Researcher: The surface this nanobody covers on KhpA, a bacterial RNA-binding protein, is mostly strand, with nonpolar side chains lying among glutamates and lysines, plus a few helix and loop residues.

The target sequence is: MKRLVEVLAKSLVDNPDEVVVTVAEGEKAILIELKVAPQDVGKIIGKQGRIAKALRTLVKAAASKEKKKVILEIV

The starting nanobody is: EVQLVESGGGLVQPGRSLTLSCAASGFISEDTLFGWYRQAPGKQRELVAAIIEDLTFYADSVKGRFTISRDNAKNSIYLQMNSLRPEDTALYYCAATLDPNSGTKYWGQGTQVTVSS

Co-folded model of the target and the binder:
């Protein structure tokens, strides 16, 4: 899960070396925190939030195999 | 907008406990994600624990020792810190994320926790 978010974020941003993914685990869910360079935030969110929505959909699909809810936060 | 005020920090001996409080005000919803972060001197700020609705999350370094909770009636978020260690020494911040699409986070001013013999 962490690796999936890292690979996708690095492919979308201009500063891949500044991509940091942090995972915090709960009993029923996983929180994934994606940090990117400030100038890259728009590239992760995309027009009308379309990229962020797509990322959340992919992460949700991957997490369903682990039977846990996932929350993706872009910082 | 949201205002966050932390309290409860202090100097304690290893093995003791502290409870941090974060009073939240402003436009909050049940979809607001609250988190506690910490930053030690010379280090990057790191997530410690987070809560949204009834879901809680912890960093591996604090799991089993720290508990995050929320009191909806008081609009307050708490961090119960047990079995404190010197490496828990840091400035602790409360943060709120209102809109996951914009990435906007609101931060408190921080409360210092120092764990030393």
């Amino acid at each position: 899960m962490k690796r999936l978010v890292e690979v996708l974020a690095k492919s979308l941003v201009d500063n891949p070396d500044e991509v940091v993914v942090t995972v915090a685990e709960g009993e029923k869910a996983i929180l994934i925190e994606l940090k990117v360079a400030p100038q890259d935030v728009g590239k992760i969110i995309g027009k009308q939030g379309r990229i962020a929505k797509a990322l959340r959909t992919l992460v949700k699909a991957a997490a369903s195999k682990e039977k846990k809810k996932v929350i993706l936060e872009i910082v | 907008e949201v205002q966050l005020v932390e309290s409860g920090g202090g100097l304690v001996q290893p093995g003791r406990s502290l409870t941090l409080s974060c009073a939240a005000s402003g436009f909050i919803s049940e979809d607001t994600l609250f988190g506690w972060y910490r930053q030690a001197p010379g280090k990057q700020r790191e997530l410690v624990a987070a809560i949204i609705e009834d879901l809680t999350f912890y960093a591996d370094s604090v799991k089993g020792r720290f508990t995050i909770s929320r009191d909806n009636a008081k609009n307050s978020i708490y961090l119960q810190m047990n079995s404190l260690r010197p490496e828990d020494t840091a400035l602790y911040y409360c943060a709120a994320t209102l809109d996951p699409n914009s990435g906007t986070k609101y931060w408190g001013q921080g409360t210092q926790v120092t764990v030393s013999s």

Modeller: The structures and binding effects we discuss are all computed, and none is measured. Numbering runs sequentially along each chain, without an antibody scheme. Each trial alters the best design so far, which we call the template.

Researcher: What's the verdict on Phe57 to Tyr, in the binder's CDR2?

Modeller: Unfavourable, with weaker predicted binding. Phe57 rests against the target's Ala24, Ala29, Ile30, Leu31 and Ile71, whereas the tyrosine variant cannot be placed reliably. The added hydroxyl may be costly to bury in such a nonpolar patch. Phe57 stays.

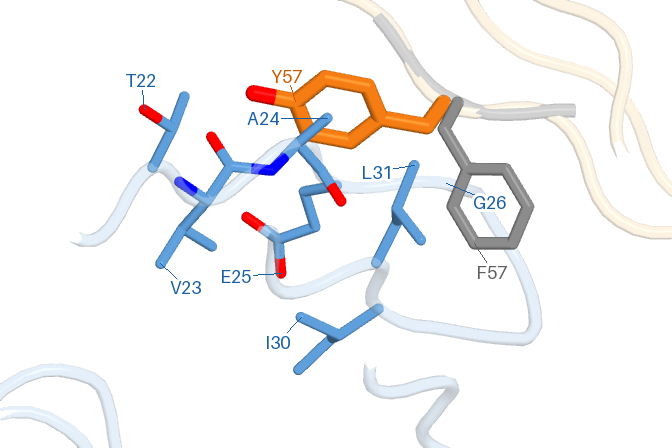
Phe57 (gray) to Tyr (orange), with the variant laid onto the earlier pose and target residues, including Ala24, Ile30 and Leu31, in blue. The close-ups each come from a single predicted structure, whose polar contacts are dashed; the description keeps to bonds found in a majority of the models.

Researcher: Sort Pro100 to Leu, in CDR3, into one of three bins: stronger binder, weaker binder, or no change.

Modeller: Stronger binder, by prediction. Leucine keeps proline's backbone hydrogen bond to the target's Arg56, leans against Glu73 and adds a backbone hydrogen bond with Ile74. Unlike proline, it has an amide hydrogen to donate, which may help the loop pair with that strand. Leu100 enters the template.

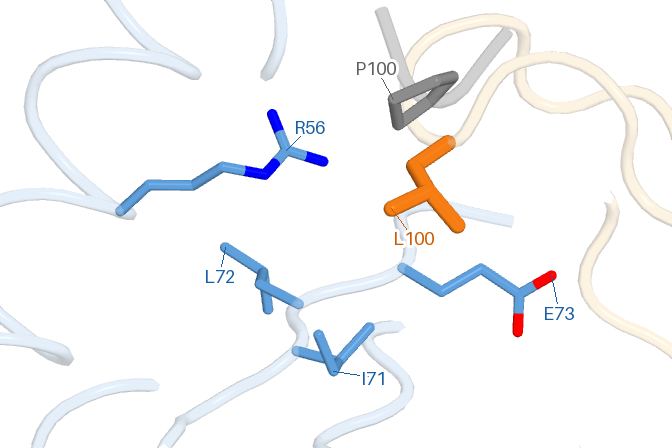
Pro100 to Leu, with the target's Arg56, Ile71, Leu72 and Glu73.

Researcher: Up, down, or flat: binding after Phe57 to Trp?

Modeller: Sharply down in the prediction. Phenylalanine fits against the target patch around Ala24 and Leu31, but no dependable arrangement emerges with tryptophan. Its double ring may be too large there.

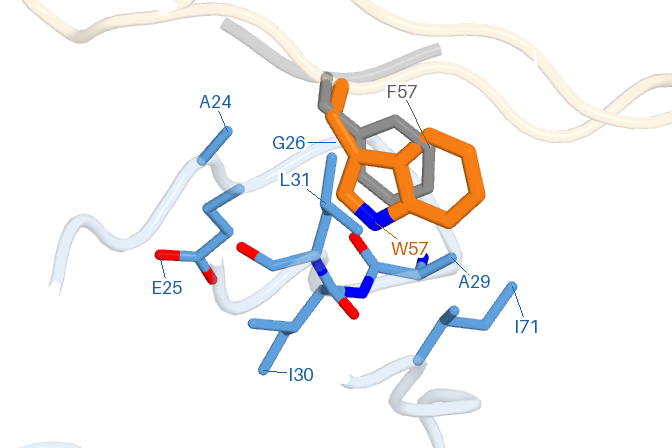
Phe57 to Trp, with target residues including Ala24, Ala29 and Leu31.

Researcher: True or false: Leu55 to Tyr, in CDR2, would outperform the template.

Modeller: False, the two are predicted to tie. Leucine touches the target's Ala29, and tyrosine also reaches Lys28 and Lys69. Elsewhere, the binder's Lys105 gains a salt bridge to target Glu33, while its Lys63 loses one to target Glu25. Gains and losses may cancel, and Leu55 stays.

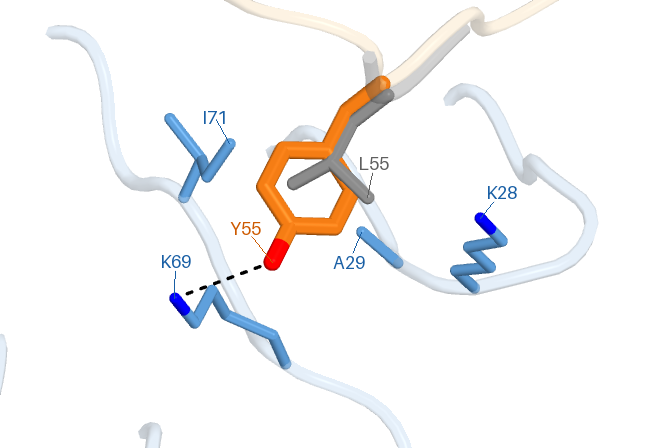
Leu55 to Tyr, with the target's Lys28, Ala29, Lys69 and Ile71.

Researcher: Does the nanobody bind better with Leu55 to Arg?

Modeller: No, it is expected to bind worse. Leucine's nonpolar contact with the target's Ala29 gives way to a positive charge near the target's Lys69, so repulsion is a likely cause.

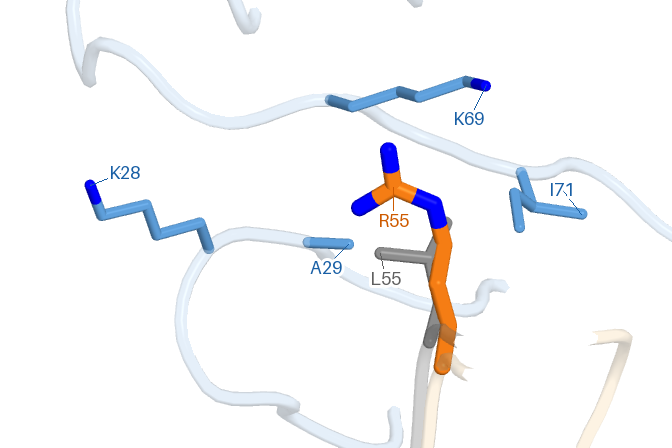
Leu55 to Arg, with the target's Lys28, Ala29, Lys69 and Ile71.

Researcher: What's the verdict on Leu55 to Ile?

Modeller: Very unfavourable, with much weaker predicted binding. Leucine sits against the target's Ala29, but the isoleucine variant has no trustworthy placement to compare. The two residues are equal in size, so branching next to the backbone may be what this loop tolerates poorly.

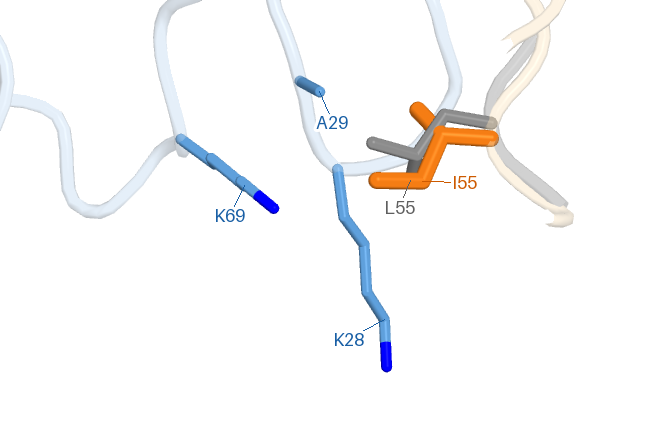
Leu55 to Ile, with the target's Lys28, Ala29 and Lys69.

Researcher: Stronger binder, weaker binder, or no change: Lys105 to Arg, in CDR3?

Modeller: Stronger binder, as modelled. Lysine forms a salt bridge with the target's Glu73 and touches Val75. Arginine keeps both contacts and bridges to Glu33 as well, plausibly because its broad charged group can span two carboxylates. The binder's Leu55 also gains contact with target Ile71. Arg105 is carried forward.

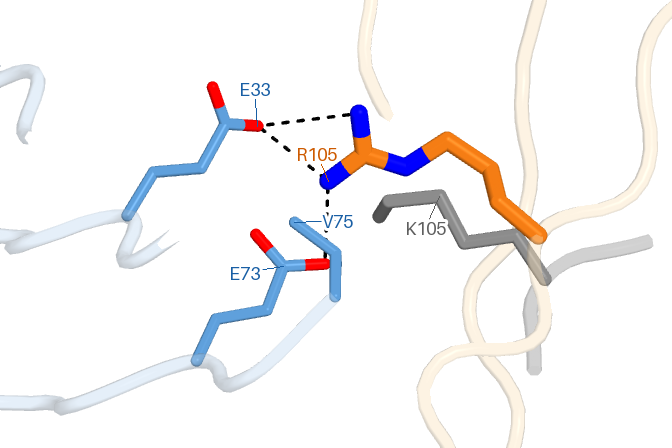
Lys105 to Arg, with the target's Glu33, Glu73 and Val75.

Researcher: Up, down, or flat: Phe57 to Trp on this new template?

Modeller: Down, the prediction says. Tryptophan retains phenylalanine's contacts, adds the target's Glu25 and Ile71, and hydrogen bonds to the Ala29 backbone. However, target Glu25 loses its backbone hydrogen bond with the binder's Tyr58 and its salt bridge with the binder's Lys63. The larger ring seems to fit at its neighbours' expense.

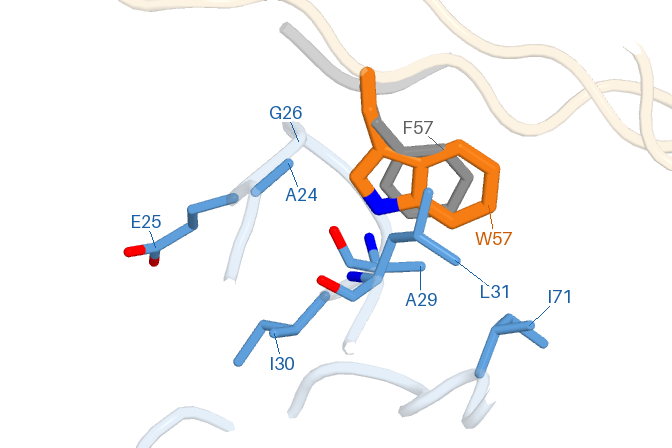
Phe57 to Trp, with target residues including Glu25, Ala29 and Ile71.

Researcher: True or false: Phe34 to Met, in CDR1, would beat the template.

Modeller: False, their computed binding is about equal. Neither side chain makes lasting contact with the target. The salt bridge from binder Lys63 to target Glu25 disappears, apparently at little cost. Phe34 stays.

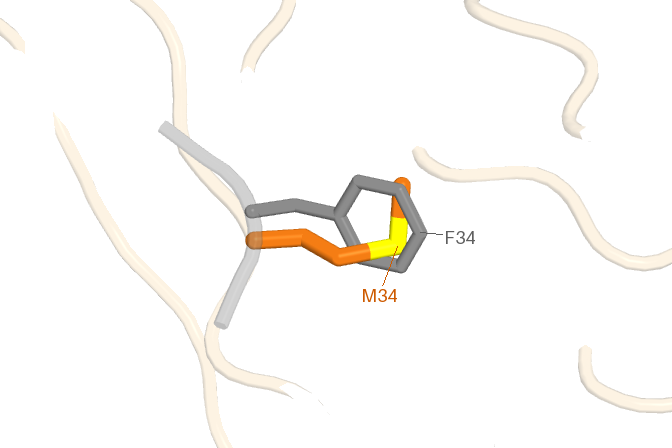
Phe34 to Met, with no target residue near enough to draw.

Researcher: Is binding better with Leu55 to Phe?

Modeller: No, it is predicted to be worse. The ring keeps leucine's contacts with the target's Lys28, Ala29 and Ile71 and adds Lys69. But salt bridges are lost from binder Asp54 to target Lys28 and from binder Lys63 to target Glu25. Those losses may contribute, and since tyrosine ties on an earlier template, ring size alone is a poor explanation.

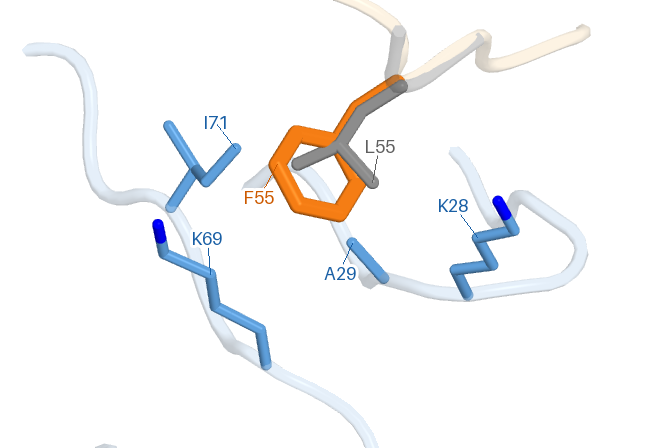
Leu55 to Phe, with the target's Lys28, Ala29, Lys69 and Ile71.

Researcher: What's the verdict on Ile52 to Tyr, in CDR2?

Modeller: Favourable: predicted binding improves. Isoleucine has no persistent contact with the target, while the longer tyrosine reaches its Ile71. Covering that nonpolar side chain appears to outweigh losing the salt bridge between binder Asp54 and target Lys28. Tyr52 joins the template.

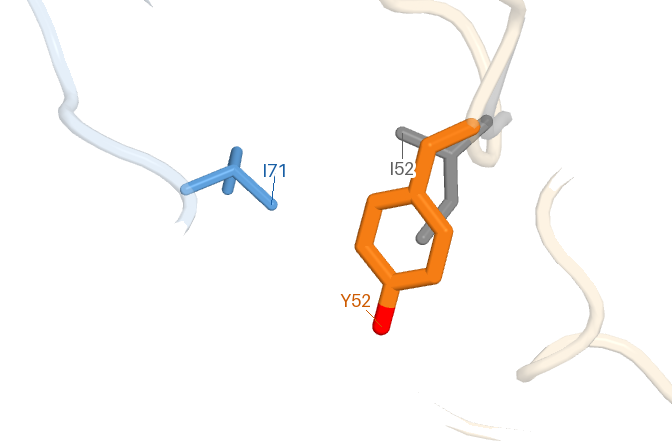
Ile52 to Tyr, with the target's Ile71.

Researcher: Which bin takes Leu100 to Pro, the starting residue: stronger, weaker, or no change?

Modeller: A far weaker binder, by prediction. Proline's backbone hydrogen bonds to the target's Arg56, but leucine's contacts with Ile71 and Glu73 are gone, as is the backbone bond with Ile74. This reversal supports the earlier trial, though it cannot separate the value of the side chain from that of the backbone pairing.

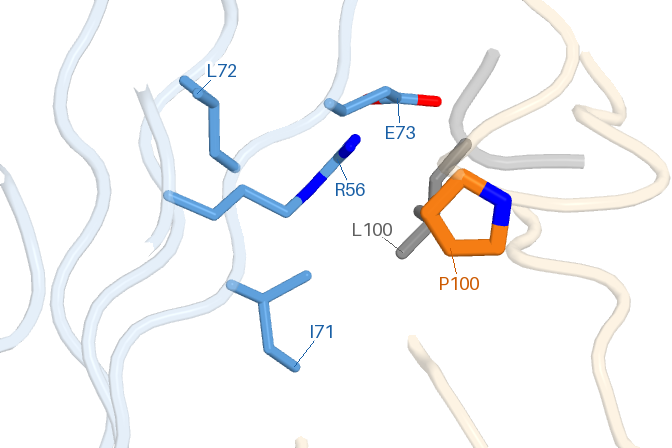
Leu100 to Pro, with the target's Arg56, Ile71, Leu72 and Glu73.

Researcher: Up, down, or flat: binding after Thr104 to Ile, in CDR3?

Modeller: Flat, as computed. Neither residue engages the target consistently, so the extra nonpolar surface probably has nothing to cover. Thr104 stays.

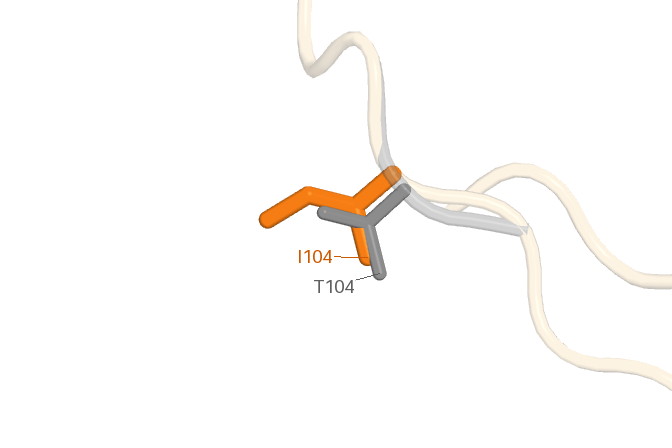
Thr104 to Ile, with no target residue close enough to show.

Researcher: True or false: Thr97 to Phe, in CDR3, would outperform the template.

Modeller: False, it is predicted to fall far short. Threonine hydrogen bonds to the target's Glu73, whereas phenylalanine lies against Glu73 and Val75 with no hydroxyl to offer. The binder's Tyr58 and Lys63 also lose their bonds to target Glu25. The ring probably deprives a carboxylate of a partner and shifts the wider interface.

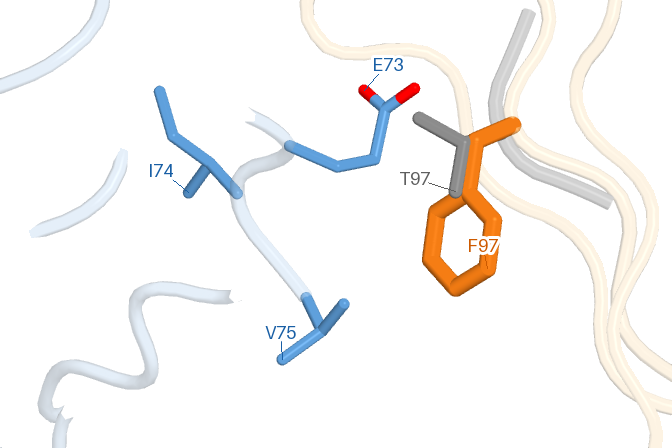
Thr97 to Phe, with the old binder laid onto the new pose beside the target's Glu73, Ile74 and Val75.

Researcher: Does the nanobody bind better with Thr97 to Ser and Arg105 to Lys together?

Modeller: Yes, better in the prediction. The smaller serine keeps the hydrogen bond to the target's Glu73 without pressing against it as threonine does. Lysine, like arginine, bridges to Glu33 and Glu73 and touches Val75, and the binder's Tyr37 settles back against target Glu33. Neither substitution is tried alone on this template, so neither gets the credit. Both are carried forward.

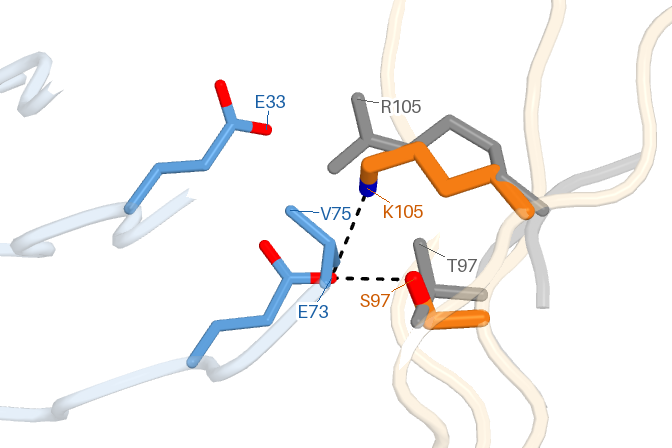
Thr97 to Ser and Arg105 to Lys, with the target's Glu33, Glu73 and Val75.

Researcher: What's the verdict on Tyr58 to Phe, in CDR2?

Modeller: Neutral, with predicted binding about unchanged. Both residues form a backbone hydrogen bond with the target's Glu25, which presumably explains why the side-chain hydroxyl matters little. Tyr58 stays.

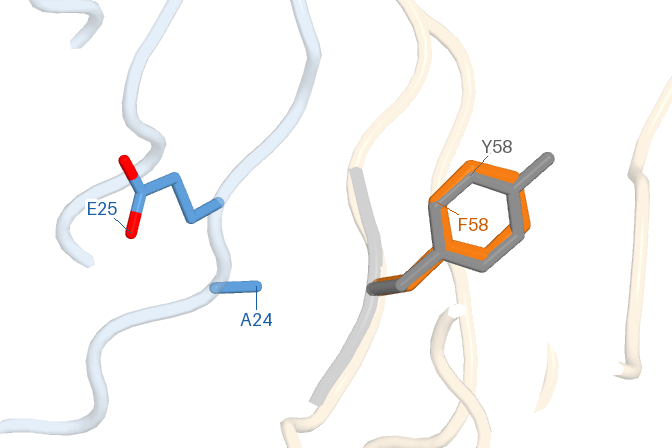
Tyr58 to Phe, with the target's Ala24 and Glu25.

Researcher: Sort Leu33 to Asn, in CDR1, combined with Leu55 to Tyr: stronger, weaker, or no change.

Modeller: Weaker, as modelled. Asparagine gives up leucine's contacts with the target's Leu31 and Glu73, and Tyr55 trades target Ile71 for Lys69. The binder's Tyr52 picks up contacts with target Leu31 and Glu73, but its Tyr58 loses the backbone bond to target Glu25. The earlier tie for Tyr55 alone casts suspicion on Asn33, although the template differs. Neither is kept.

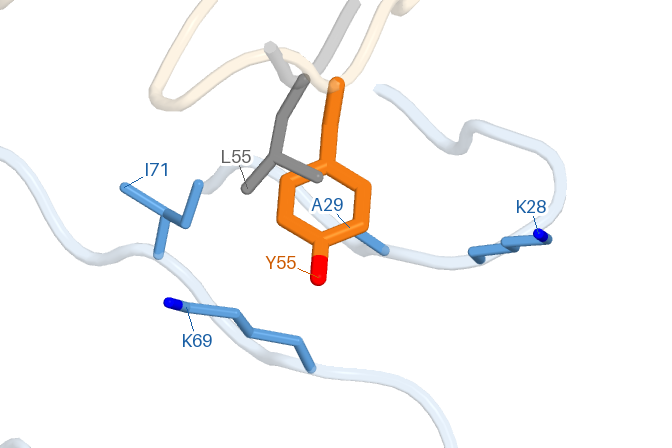
Leu55 to Tyr, with the target's Lys28, Ala29, Lys69 and Ile71.

Researcher: Up, down, or flat: binding after Leu55 to Pro?

Modeller: Far down, by prediction. Leucine covers the target's Lys28, Ala29 and Ile71, while proline only grazes Ala29. Proline has less reach and, like isoleucine, may restrict the backbone shape this loop needs.

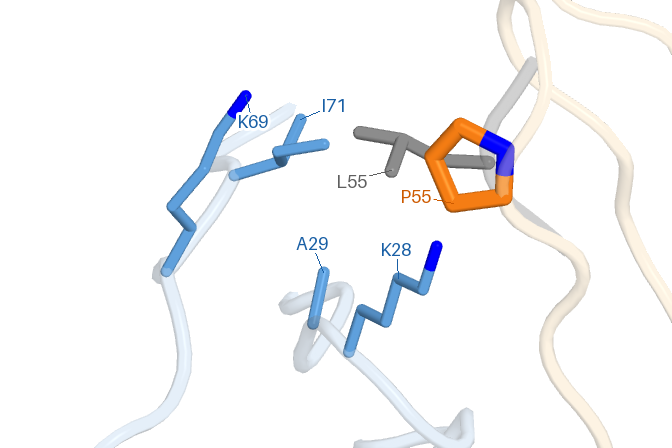
Leu55 to Pro, with the target's Lys28, Ala29, Lys69 and Ile71.

Researcher: True or false: Ser102 to Leu, in CDR3, would beat the template.

Modeller: False, it is expected to bind far worse. Either residue only brushes the target's Ile74, so the direct contacts don't explain the drop. The binder's Leu100 does lose its backbone hydrogen bond to target Arg56, which may reflect a change in loop shape. Ser102 stays.

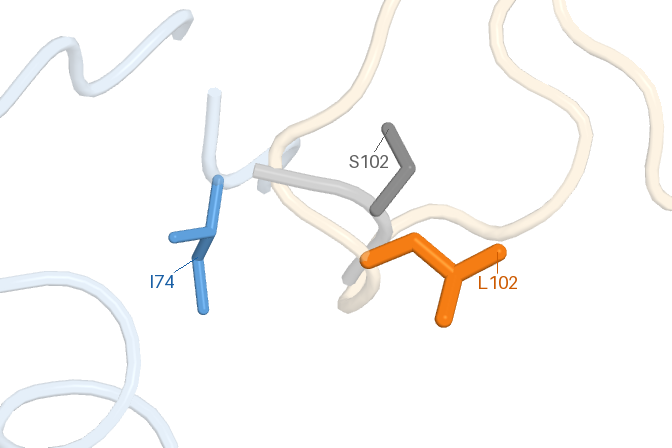
Ser102 to Leu, with the target's Ile74.

Researcher: Which design comes out best overall?

Modeller: The one carrying Ile52 to Tyr, Thr97 to Ser and Pro100 to Leu, with position 105 back at lysine. It is predicted to bind far better than the start, and its interface is modelled with confidence.

Its sequence is: EVQLVESGGGLVQPGRSLTLSCAASGFISEDTLFGWYRQAPGKQRELVAAIYEDLTFYADSVKGRFTISRDNAKNSIYLQMNSLRPEDTALYYCAASLDLNSGTKYWGQGTQVTVSS

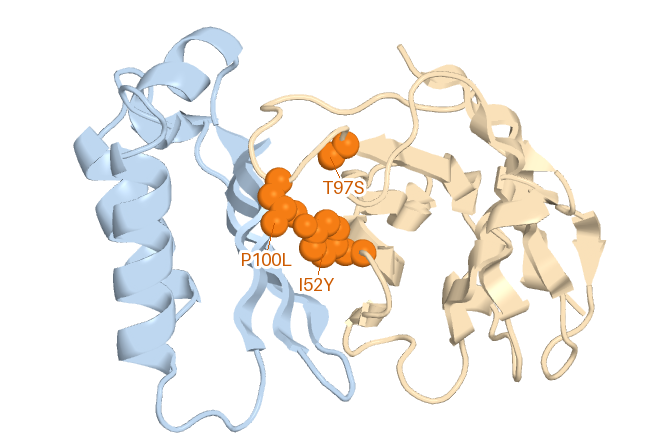
The whole final complex, with the target pale blue, the binder pale orange and side chains that differ from the start as orange spheres.

Researcher: What does this target want from a binder?

Modeller: The predictions favour nonpolar cover for the target patch around Ala29, Leu31 and Ile71, supplied by the binder's Leu33, Tyr52, Leu55 and Phe57. Shape seems important, since no replacement tried beats leucine at 55 or phenylalanine at 57.

For the target's Glu33 and Glu73, they favour polar partners: a small hydroxyl side chain at binder position 97 and a positive charge at 105, alongside a hydrogen bond from framework Tyr37. They also favour backbone pairing with the target's strands, from binder position 58 to Glu25 and from binder Leu100 and Gly103 to Ile74. The binder's Leu100 and Asn101 link CDR3 to the target's helical Arg56.

In the binder, the predictions argue against proline at 55 or 100, isoleucine, arginine or phenylalanine at 55, tyrosine or tryptophan at 57, and bulky nonpolar residues at 97 or 102. A larger side chain may touch more of the target yet lower predicted binding when neighbouring bonds are lost.